# Side-chain changes in a minibinder against a PemK-like protein

The target is a PemK-like protein from Eubacteriales. Its site is a mostly helical surface of mixed hydrophobic and charged side chains, joined by one strand residue and the loop at its N-terminus.

Target sequence: MIGKIYWVIFKYYDNVKHSMSFKKRPVLIIGEADRKDYVVLPISRVTRKEHLDMRYDFEMQGKDYPALLLKATSYVRTHKQTVVNIGELAECIADFREEYPEAYISVMALVEEFQKELINKAF

Starting minibinder, 85 residues: ESRREQAAAFFKASAAFLKKNGVPLTPEEIERVLGAGSVRALAEEAFALVEERLAEAERRVARKDRRRYDFLVRRLDDFQREFLQ

Predicted structure:
Amino acid sequence: MIGKIYWVIFKYYDNVKHSMSFKKRPVLIIGEADRKDYVVLPISRVTRKEHLDMRYDFEMQGKDYPALLLKATSYVRTHKQTVVNIGELAECIADFREEYPEAYISVMALVEEFQKELINKAF
Amino acid sequence: ESRREQAAAFFKASAAFLKKNGVPLTPEEIERVLGAGSVRALAEEAFALVEERLAEAERRVARKDRRRYDFLVRRLDDFQREFLQ
Repeated sequence: MIGKIYWVIFKYYDNVKHSMSFKKRPVLIIGEADRKDYVVLPISRVTRKEHLDMRYDFEMQGKDYPALLLKATSYVRTHKQTVVNIGELAECIADFREEYPEAYISVMALVEEFQKELINKAF
Repeated sequence: ESRREQAAAFFKASAAFLKKNGVPLTPEEIERVLGAGSVRALAEEAFALVEERLAEAERRVARKDRRRYDFLVRRLDDFQREFLQ
């Protein structure tokens, strides 16, 4: 599981349709938080550049990551760690850690830096 | 993820970094480490090789790669304490 990119199913109530709907979002799994709970980093196109974090958004262009099948420049948001349950995971997109180990090092180094900053600011 | 998988993943990532920075492990070294008969054997060999080659790479690592280098050095120190104590 760790180091792989998965689709996560995110269910929501659609007020226009008056029914349940869902979205798929790609995430990079970086750890286990609990039994069947995983710590993940969201991967997204950040369309508003003012929302990019210059330090913690790890840029991925499709030409550099062909195995990911990116349709546009995407970012691993290393400062936006969240927890997902295994029941929210859909298909595996790629084994990011195996296919792009140097990029995985860069992502994890940013995660480490963010966690240190978080702790430093909390004390 | 098992301790064997964790050590192997760190070793593979370090090997890729070292290759890019001109201090590659040989395919024979990589296969020997990954084929070790126990977690301890894998970890001892992997961390010794990575430590030696990271030290050799220190002066070769470009400024743009220095953050990754420093991360690997810190993770190696942590792994050596965790796996070999």

All structures and shifts in binding described here are computed predictions, not experimental observations.

The binder meets the site with its first residue and with helices 1 and 4. Each trial changes the template, meaning the best binder design so far, and is compared with it.

## The periphery and the charged contacts

Trial 1 puts aspartate in place of Ser38 and glycine in place of Arg59, and predicted affinity is essentially unchanged. Position 38 lies in a loop and position 59 in helix 3. Neither keeps up a contact with the target before or after, which probably explains the indifference. The starting design remains the template.

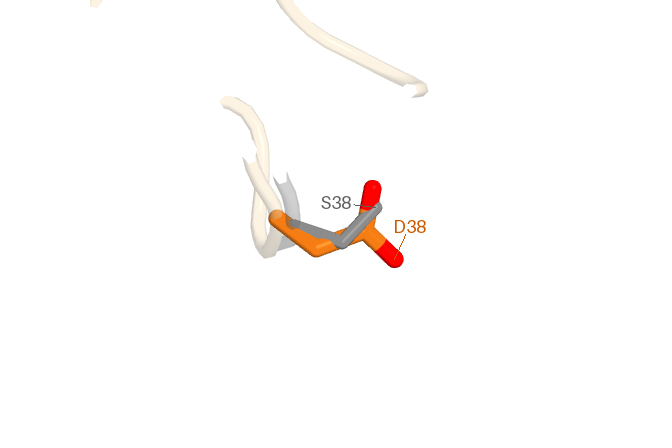
Aspartate (orange) in place of binder Ser38 (gray), with no target residue, otherwise blue, near enough to draw. Only one of the repeated predictions is pictured each time, with dashes for its possible hydrogen bonds; some don't hold up in repeat predictions, and the text doesn't count them.

Trial 2 combines threonine in place of Phe17, glutamine in place of Lys20 and alanine in place of Arg67. The variant ranks far lower and cannot be placed reliably on the target. In the template, Phe17 grazes target Glu102 and Ile105, Lys20 forms a salt bridge with target Glu102, and Arg67 rests on target Ala109 while pairing with Glu113. Removing positive charges opposite these glutamates is a plausible cause, but the three changes are not separated.

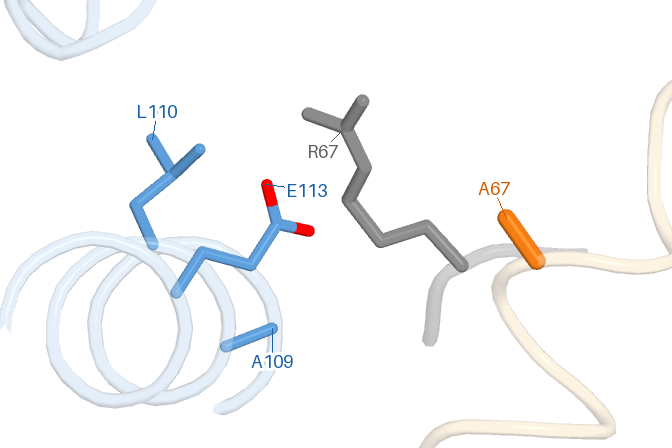
Alanine in place of binder Arg67, overlaid on the template's pose, beside target Ala109, Leu110 and Glu113.

In trial 3, isoleucine in place of Arg74 is strongly disfavored by the calculation. The arginine, on helix 4, makes a salt bridge with target Glu112, although it also lies near the like charge of target Lys116. Isoleucine cannot form that bridge, and no dependable binding arrangement emerges. The attraction appears to be worth more than any relief from repulsion.

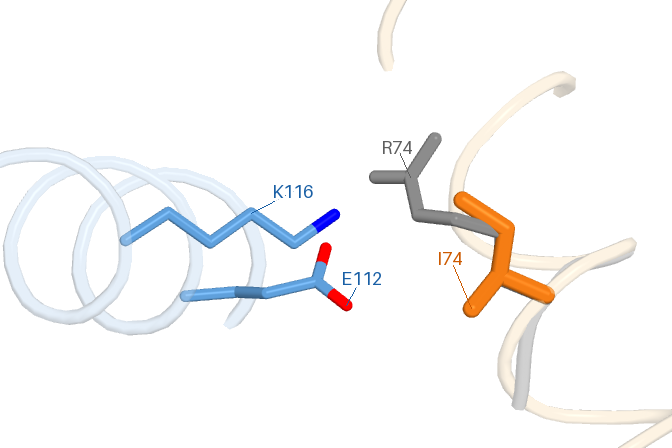
Isoleucine in place of binder Arg74, overlaid on the template's pose, with target Glu112 and Lys116.

Trial 4 puts glutamate in place of Arg74, and predicted affinity decreases sharply. A carboxylate could in principle pair with target Lys116, but it would also face the negative charge of target Glu112. The modelled complex is uncertain, and the result again suggests that Glu112 is the partner that matters.

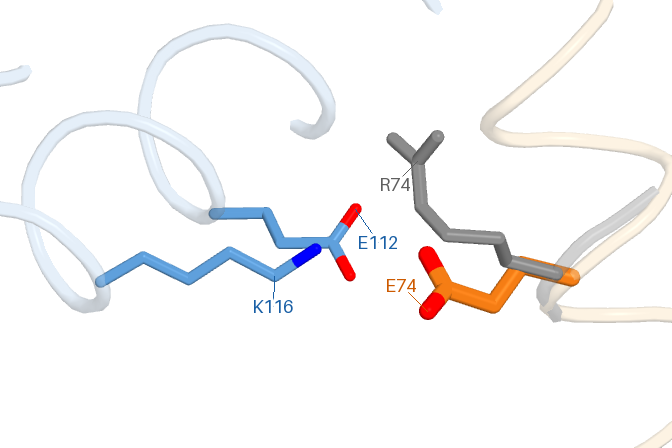
Glutamate in place of binder Arg74, near target Glu112 and Lys116.

## Helices 1 and 4 around target Pro101 to Ser106

With glutamine in place of Arg68, trial 5 gives a better predicted binder. Like the arginine, this helix 4 glutamine lies against target Ile105 and Ser106 and hydrogen bonds to the serine. Elsewhere, binder Lys20 loses its salt bridge to target Glu102, so the contacts do not explain the gain. Perhaps a shorter, neutral side chain does the same job with less flexibility to give up. Gln68 enters the template.

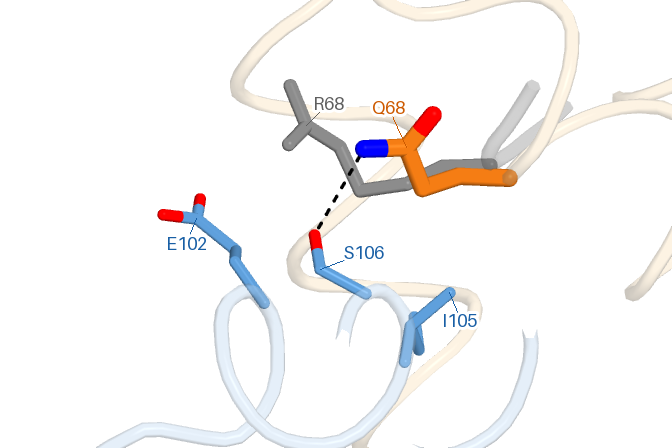
Glutamine in place of binder Arg68, with target Glu102, Ile105 and Ser106.

Trial 6, glycine in place of both Lys12 and Ala16, is predicted to destabilize the complex severely, leaving the binder's position unresolved. In the template, Lys12 pairs with target Glu98, and Ala16 sits against target Pro101 and Glu102. Glycine removes both side chains and also tends to loosen helices, so the cost could come from the interface or from helix 1 itself.

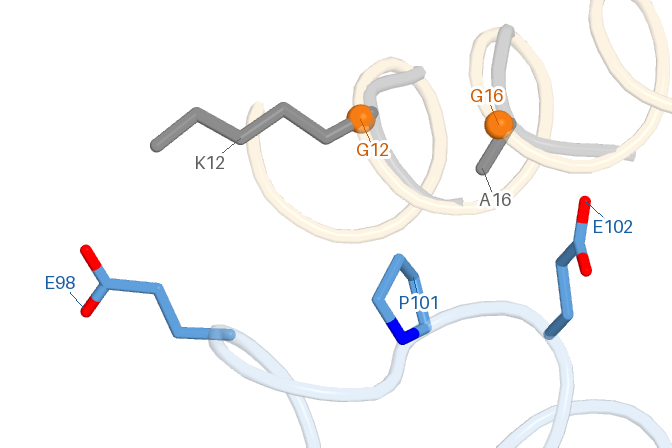
Glycines in place of binder Lys12 and Ala16, opposite target Glu98, Pro101 and Glu102.

Trial 7 has glutamine in place of Glu1, leucine in place of Ala13 and arginine in place of Lys20. It ranks much lower, with no trustworthy placement. The template's Glu1 touches target Ile2 and forms a salt bridge with target Arg97, while Ala13 and Lys20 meet target Ile105 and Glu102, respectively. Neutral glutamine would forfeit the salt bridge, though any of the changes could contribute.

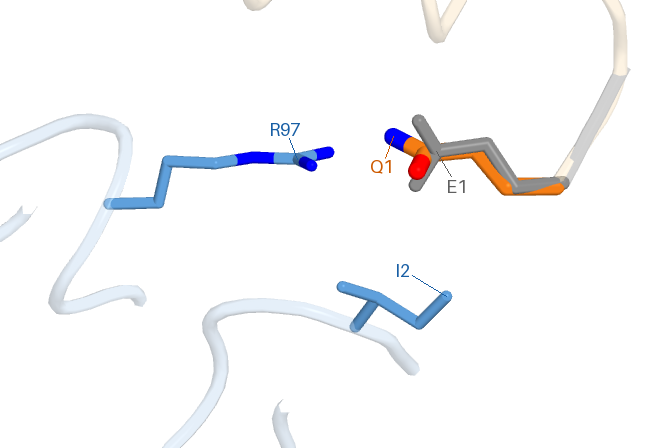
Glutamine in place of binder Glu1, overlaid on the template's pose, with target Ile2 and Arg97.

Trial 8 puts proline in place of Arg63 and asparagine in place of Gln68, and predicted affinity increases. Position 63, near the start of helix 4, has no lasting target contact in either form. Asn68 keeps the packing against target Ile105 and Ser106 and the hydrogen bond to the serine, with one methylene fewer. A more compact amide may help, or proline may steady the helix's first turn, but the contacts do not settle it. Both changes are carried forward.

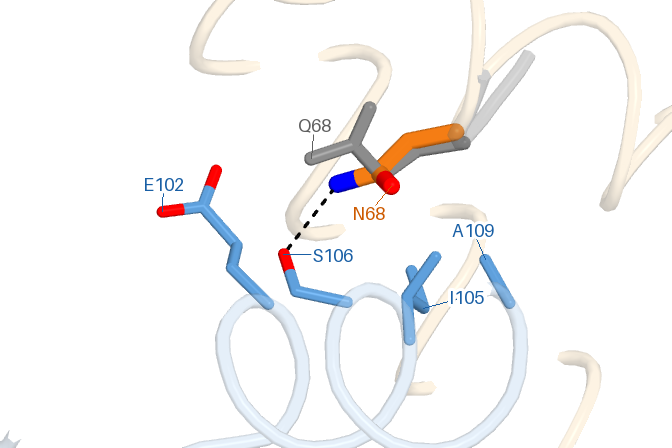
Asparagine in place of binder Gln68, among target Glu102, Ile105, Ser106 and Ala109.

Trial 9 brings glutamine in place of Glu1, arginine in place of Lys20 and proline in place of Asn68. The calculation heavily disfavors the set and yields no reliable complex. Both the Glu1 salt bridge to target Arg97 and the Asn68 hydrogen bond to target Ser106 depend on groups that are now absent. The effect of Arg20, beside target Glu102, cannot be read separately.

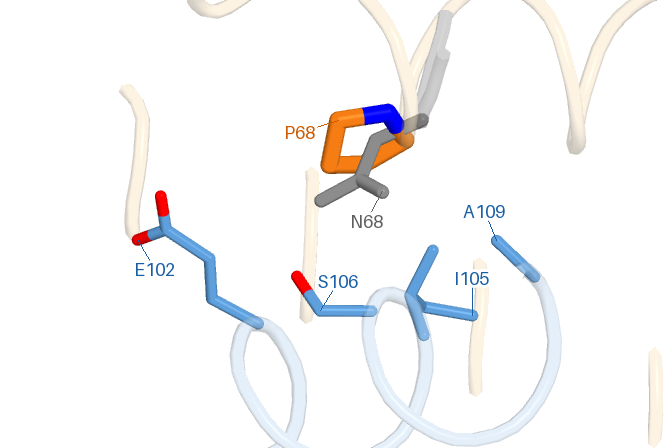
Proline in place of binder Asn68, with target Glu102, Ile105, Ser106 and Ala109.

Trial 10 tests proline in place of Asn68 alone, and the variant is a far poorer predicted binder. This change is thus enough to leave the binding geometry in doubt. Proline offers no side-chain hydrogen bond to target Ser106. It also lacks a backbone NH, which probably matters more here, deeper into helix 4, than at position 63.

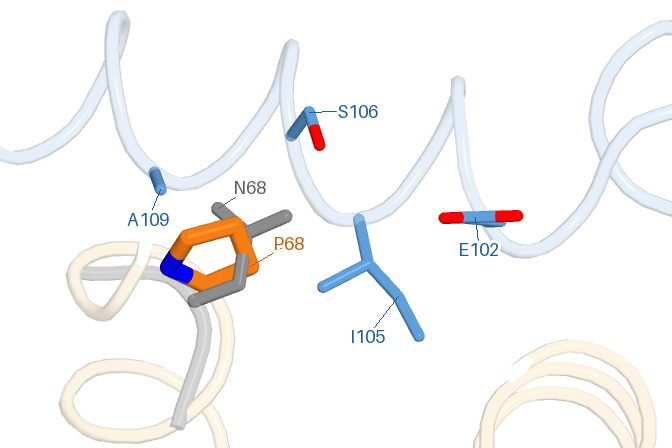
Proline in place of binder Asn68 as a single change, facing target Glu102, Ile105, Ser106 and Ala109.

## Helix 1 along target Arg97 to Ile105

Trial 11 combines leucine in place of Ala13, histidine in place of Phe17 and arginine in place of Glu52, and is predicted to stabilize the complex. Where Ala13 reaches only target Ile105, Leu13 spreads over target Arg97, Pro101, Tyr104 and Ile105, whose rings and aliphatic portions suit a hydrophobic partner. His17 turns the phenylalanine's glancing contact into packing and a hydrogen bond with target Glu102. Position 52, on helix 3, stays out of the interface.

Binder Asn68 also gains hydrogen bonds to the side chain and backbone of target Glu102, while binder Lys12 and Arg67 lose their salt bridges to target Glu98 and Glu113. The added burial and hydrogen bonding seem to outweigh those losses, though no single change can be credited. The result also suggests that Leu13 is not the sole cause of the drop in trial 7. All three changes join the template.

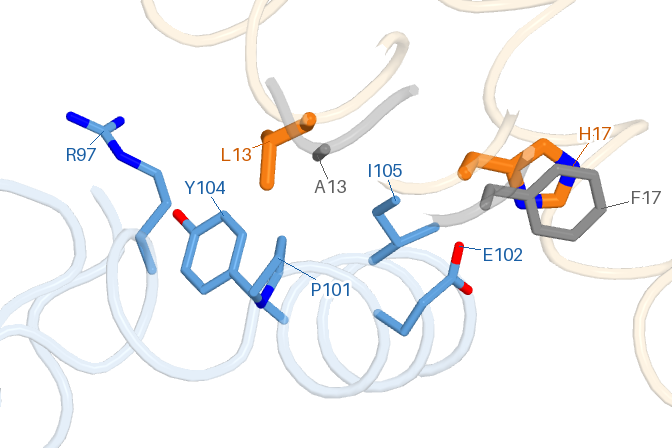
Leucine in place of binder Ala13 and histidine in place of Phe17, with target Arg97, Pro101, Glu102, Tyr104 and Ile105.

With tryptophan in place of Ala9 and glutamine in place of Ala16, trial 12 ranks lower. Ala9 only brushes target Arg97, whereas Trp9 lies against target Arg97 and Glu98. Gln16 keeps the alanine's contact with target Pro101. However, the backbone of binder Glu1 loses its hydrogen bond to target Glu32, so the added bulk may displace the binder's N-terminus.

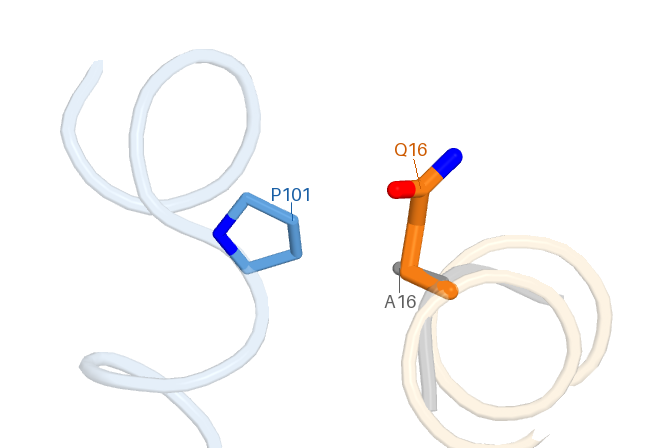
Glutamine in place of binder Ala16, next to target Pro101.

## The polar network at target Glu102 and Ser106

Trial 13 puts proline in place of Asn68 in the updated template, and predicted affinity decreases steeply. The asparagine now links target Glu102 and Ser106 through hydrogen bonds while resting on target Ile105. Proline has no side-chain donor or acceptor to take over that role, and the calculation finds no convincing fit.

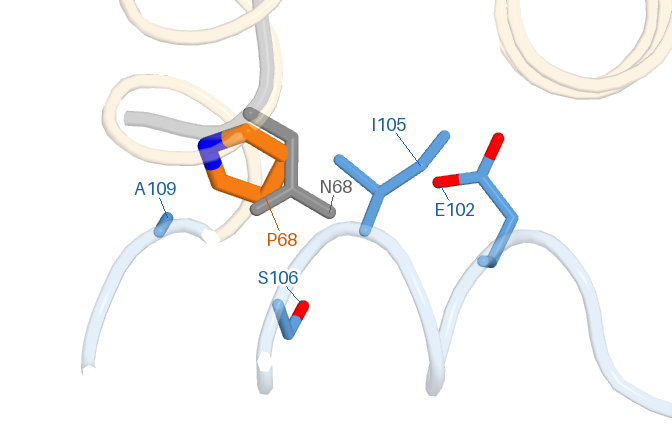
Proline in place of binder Asn68, beside target Glu102, Ile105, Ser106 and Ala109.

In trial 14, tyrosine in place of Asn68 is strongly disfavored, and the binder's placement is again uncertain. Tyrosine keeps a normal backbone and can hydrogen bond, so helix distortion is unlikely to be the only concern at this position. Its ring is probably too bulky, and its hydroxyl too far out, to engage target Glu102 and Ser106 as a small amide does.

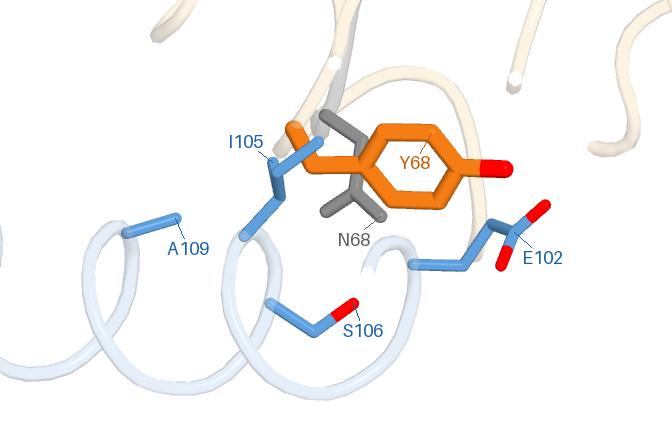
Tyrosine in place of binder Asn68, with target Glu102, Ile105, Ser106 and Ala109.

Trial 15 pairs phenylalanine in place of His17 with proline in place of Asn68, and ranks far lower. Phe17 only skims target Ile105, Pro68 retains just the packing against target Ser106, and neither hydrogen bonds to the target. Binder Glu1 also loses its contacts with target Ile2 and Glu32, which suggests that the disturbance spreads along the interface.

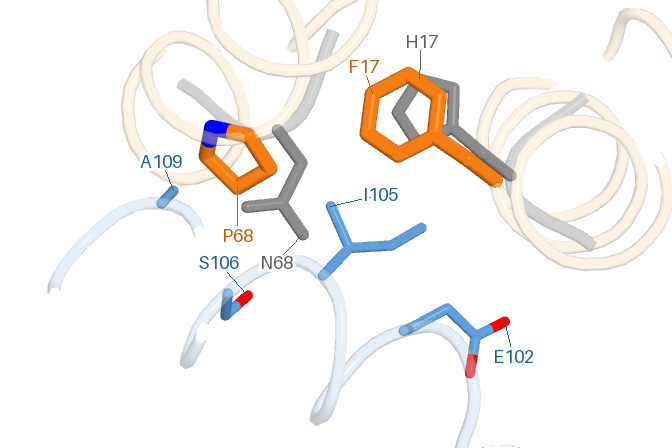
Phenylalanine in place of binder His17 and proline in place of Asn68, with target Glu102, Ile105, Ser106 and Ala109.

## The N-terminus and the two helical faces

Trial 16, leucine in place of Ala9, is predicted to destabilize the complex greatly. Leu9 packs against target Arg97, but binder Leu13 loses its own contact with that arginine, and the Glu1 backbone bond to target Glu32 disappears. As in trial 12, a larger residue here seems to gain contact at the expense of existing ones. Size alone does not explain why the tryptophan variant suffers less.

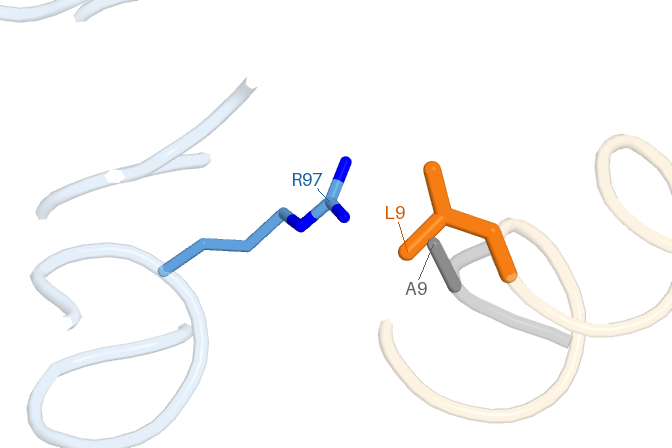
Leucine in place of binder Ala9, beside target Arg97.

Trial 17 has glutamine in place of Glu1, phenylalanine in place of His17 and proline in place of Asn68, giving a much poorer predicted binder. Gln1 merely brushes target Glu32 and Arg97, with no salt bridge. Phe17 and Pro68 make only faint contacts around target Ile105, without hydrogen bonds. The pair already ranks far lower in trial 15, so the separate cost of Gln1 is unknown.

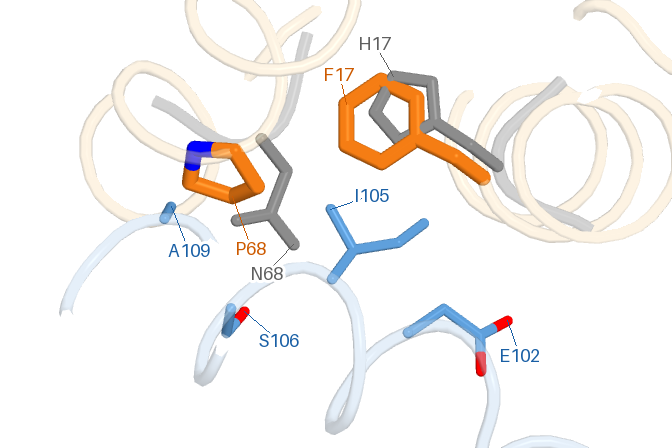
Proline in place of binder Asn68 and phenylalanine in place of His17, near target Glu102, Ile105, Ser106 and Ala109.

Trial 18 puts glutamate in place of Leu13, asparagine in place of Lys20 and lysine in place of Arg74. Predicted affinity decreases greatly, and no well-defined complex results. Glu13 would bring a charge onto the nonpolar patch of target Pro101, Tyr104 and Ile105, a likely penalty. Asn20 may also fall short of target Glu102, and Lys74, though still positive, may pair differently with target Glu112. Their shares remain unresolved.

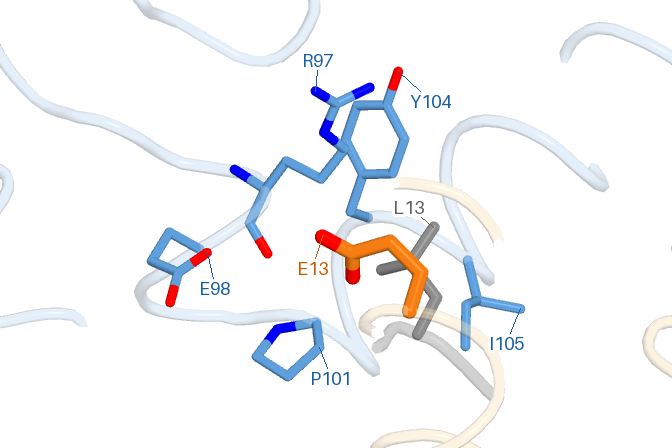
Glutamate in place of binder Leu13, overlaid on the template's pose, with target Arg97, Glu98, Pro101, Tyr104 and Ile105.

Trial 19 combines leucine in place of His17, glutamate in place of Arg52 and histidine in place of Tyr69, and is disfavored by the calculation. Leu17 settles on target Ile105 and gives up the hydrogen bond to target Glu102. Binder Asn68 also loses its bonds to that glutamate, and binder Leu72 leaves target Ile105, although Arg67 regains its salt bridge to target Glu113. Positions 52 and 69 make no persistent target contact, so position 17 is the likeliest cause, though it is not isolated. The template stands.

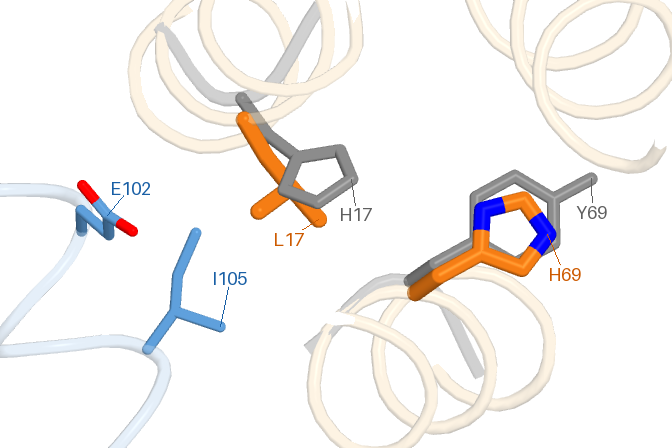
Leucine in place of binder His17 and histidine in place of Tyr69, with target Glu102 and Ile105.

## The interface as a whole

The best design is that of trial 11, which ranks far higher than the start and differs from it by Leu13, His17, Arg52, Pro63 and Asn68. Its interface is predicted with confidence.

Final sequence: ESRREQAAAFFKLSAAHLKKNGVPLTPEEIERVLGAGSVRALAEEAFALVERRLAEAERRVAPKDRRNYDFLVRRLDDFQREFLQ

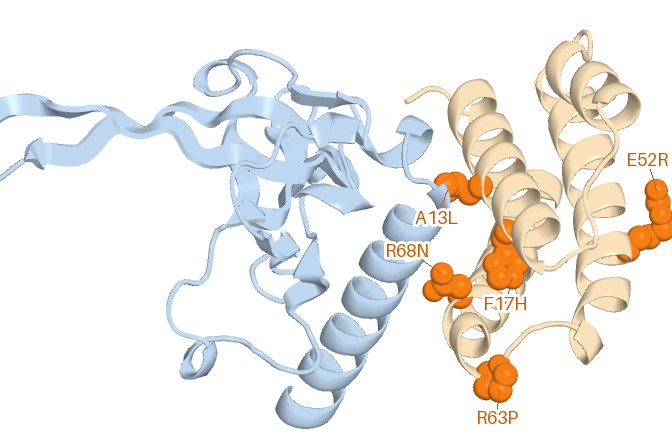
The final complex, with the target pale blue, the binder pale orange and side chains that differ from the start as orange spheres.

The predictions favor a binder that surrounds target Ile105 with hydrophobic side chains. Leu13 covers it from helix 1 and extends to target Arg97, Pro101 and Tyr104. Binder Phe71 and Leu72, neither varied here, meet it from helix 4, with Phe71 also reaching target Met108, Ala109 and Glu112.

Beside this patch, the calculation prefers compact hydrogen-bonding groups: histidine at position 17 for target Glu102, and a small amide at 68 for target Glu102 and Ser106. At the ends of the site, the favored design keeps Arg74 paired with target Glu112 and Glu1 with target Arg97, though only the arginine is tested alone. Alanine is the best residue tried at positions 9 and 16.

The predictions argue against proline or a large aromatic ring at 68, a hydrophobic or acidic residue at 74, and added bulk at 9. On the weaker evidence of combined changes, they also disfavor a negative charge at 13, glycines at 12 and 16, and a nonpolar residue at 17.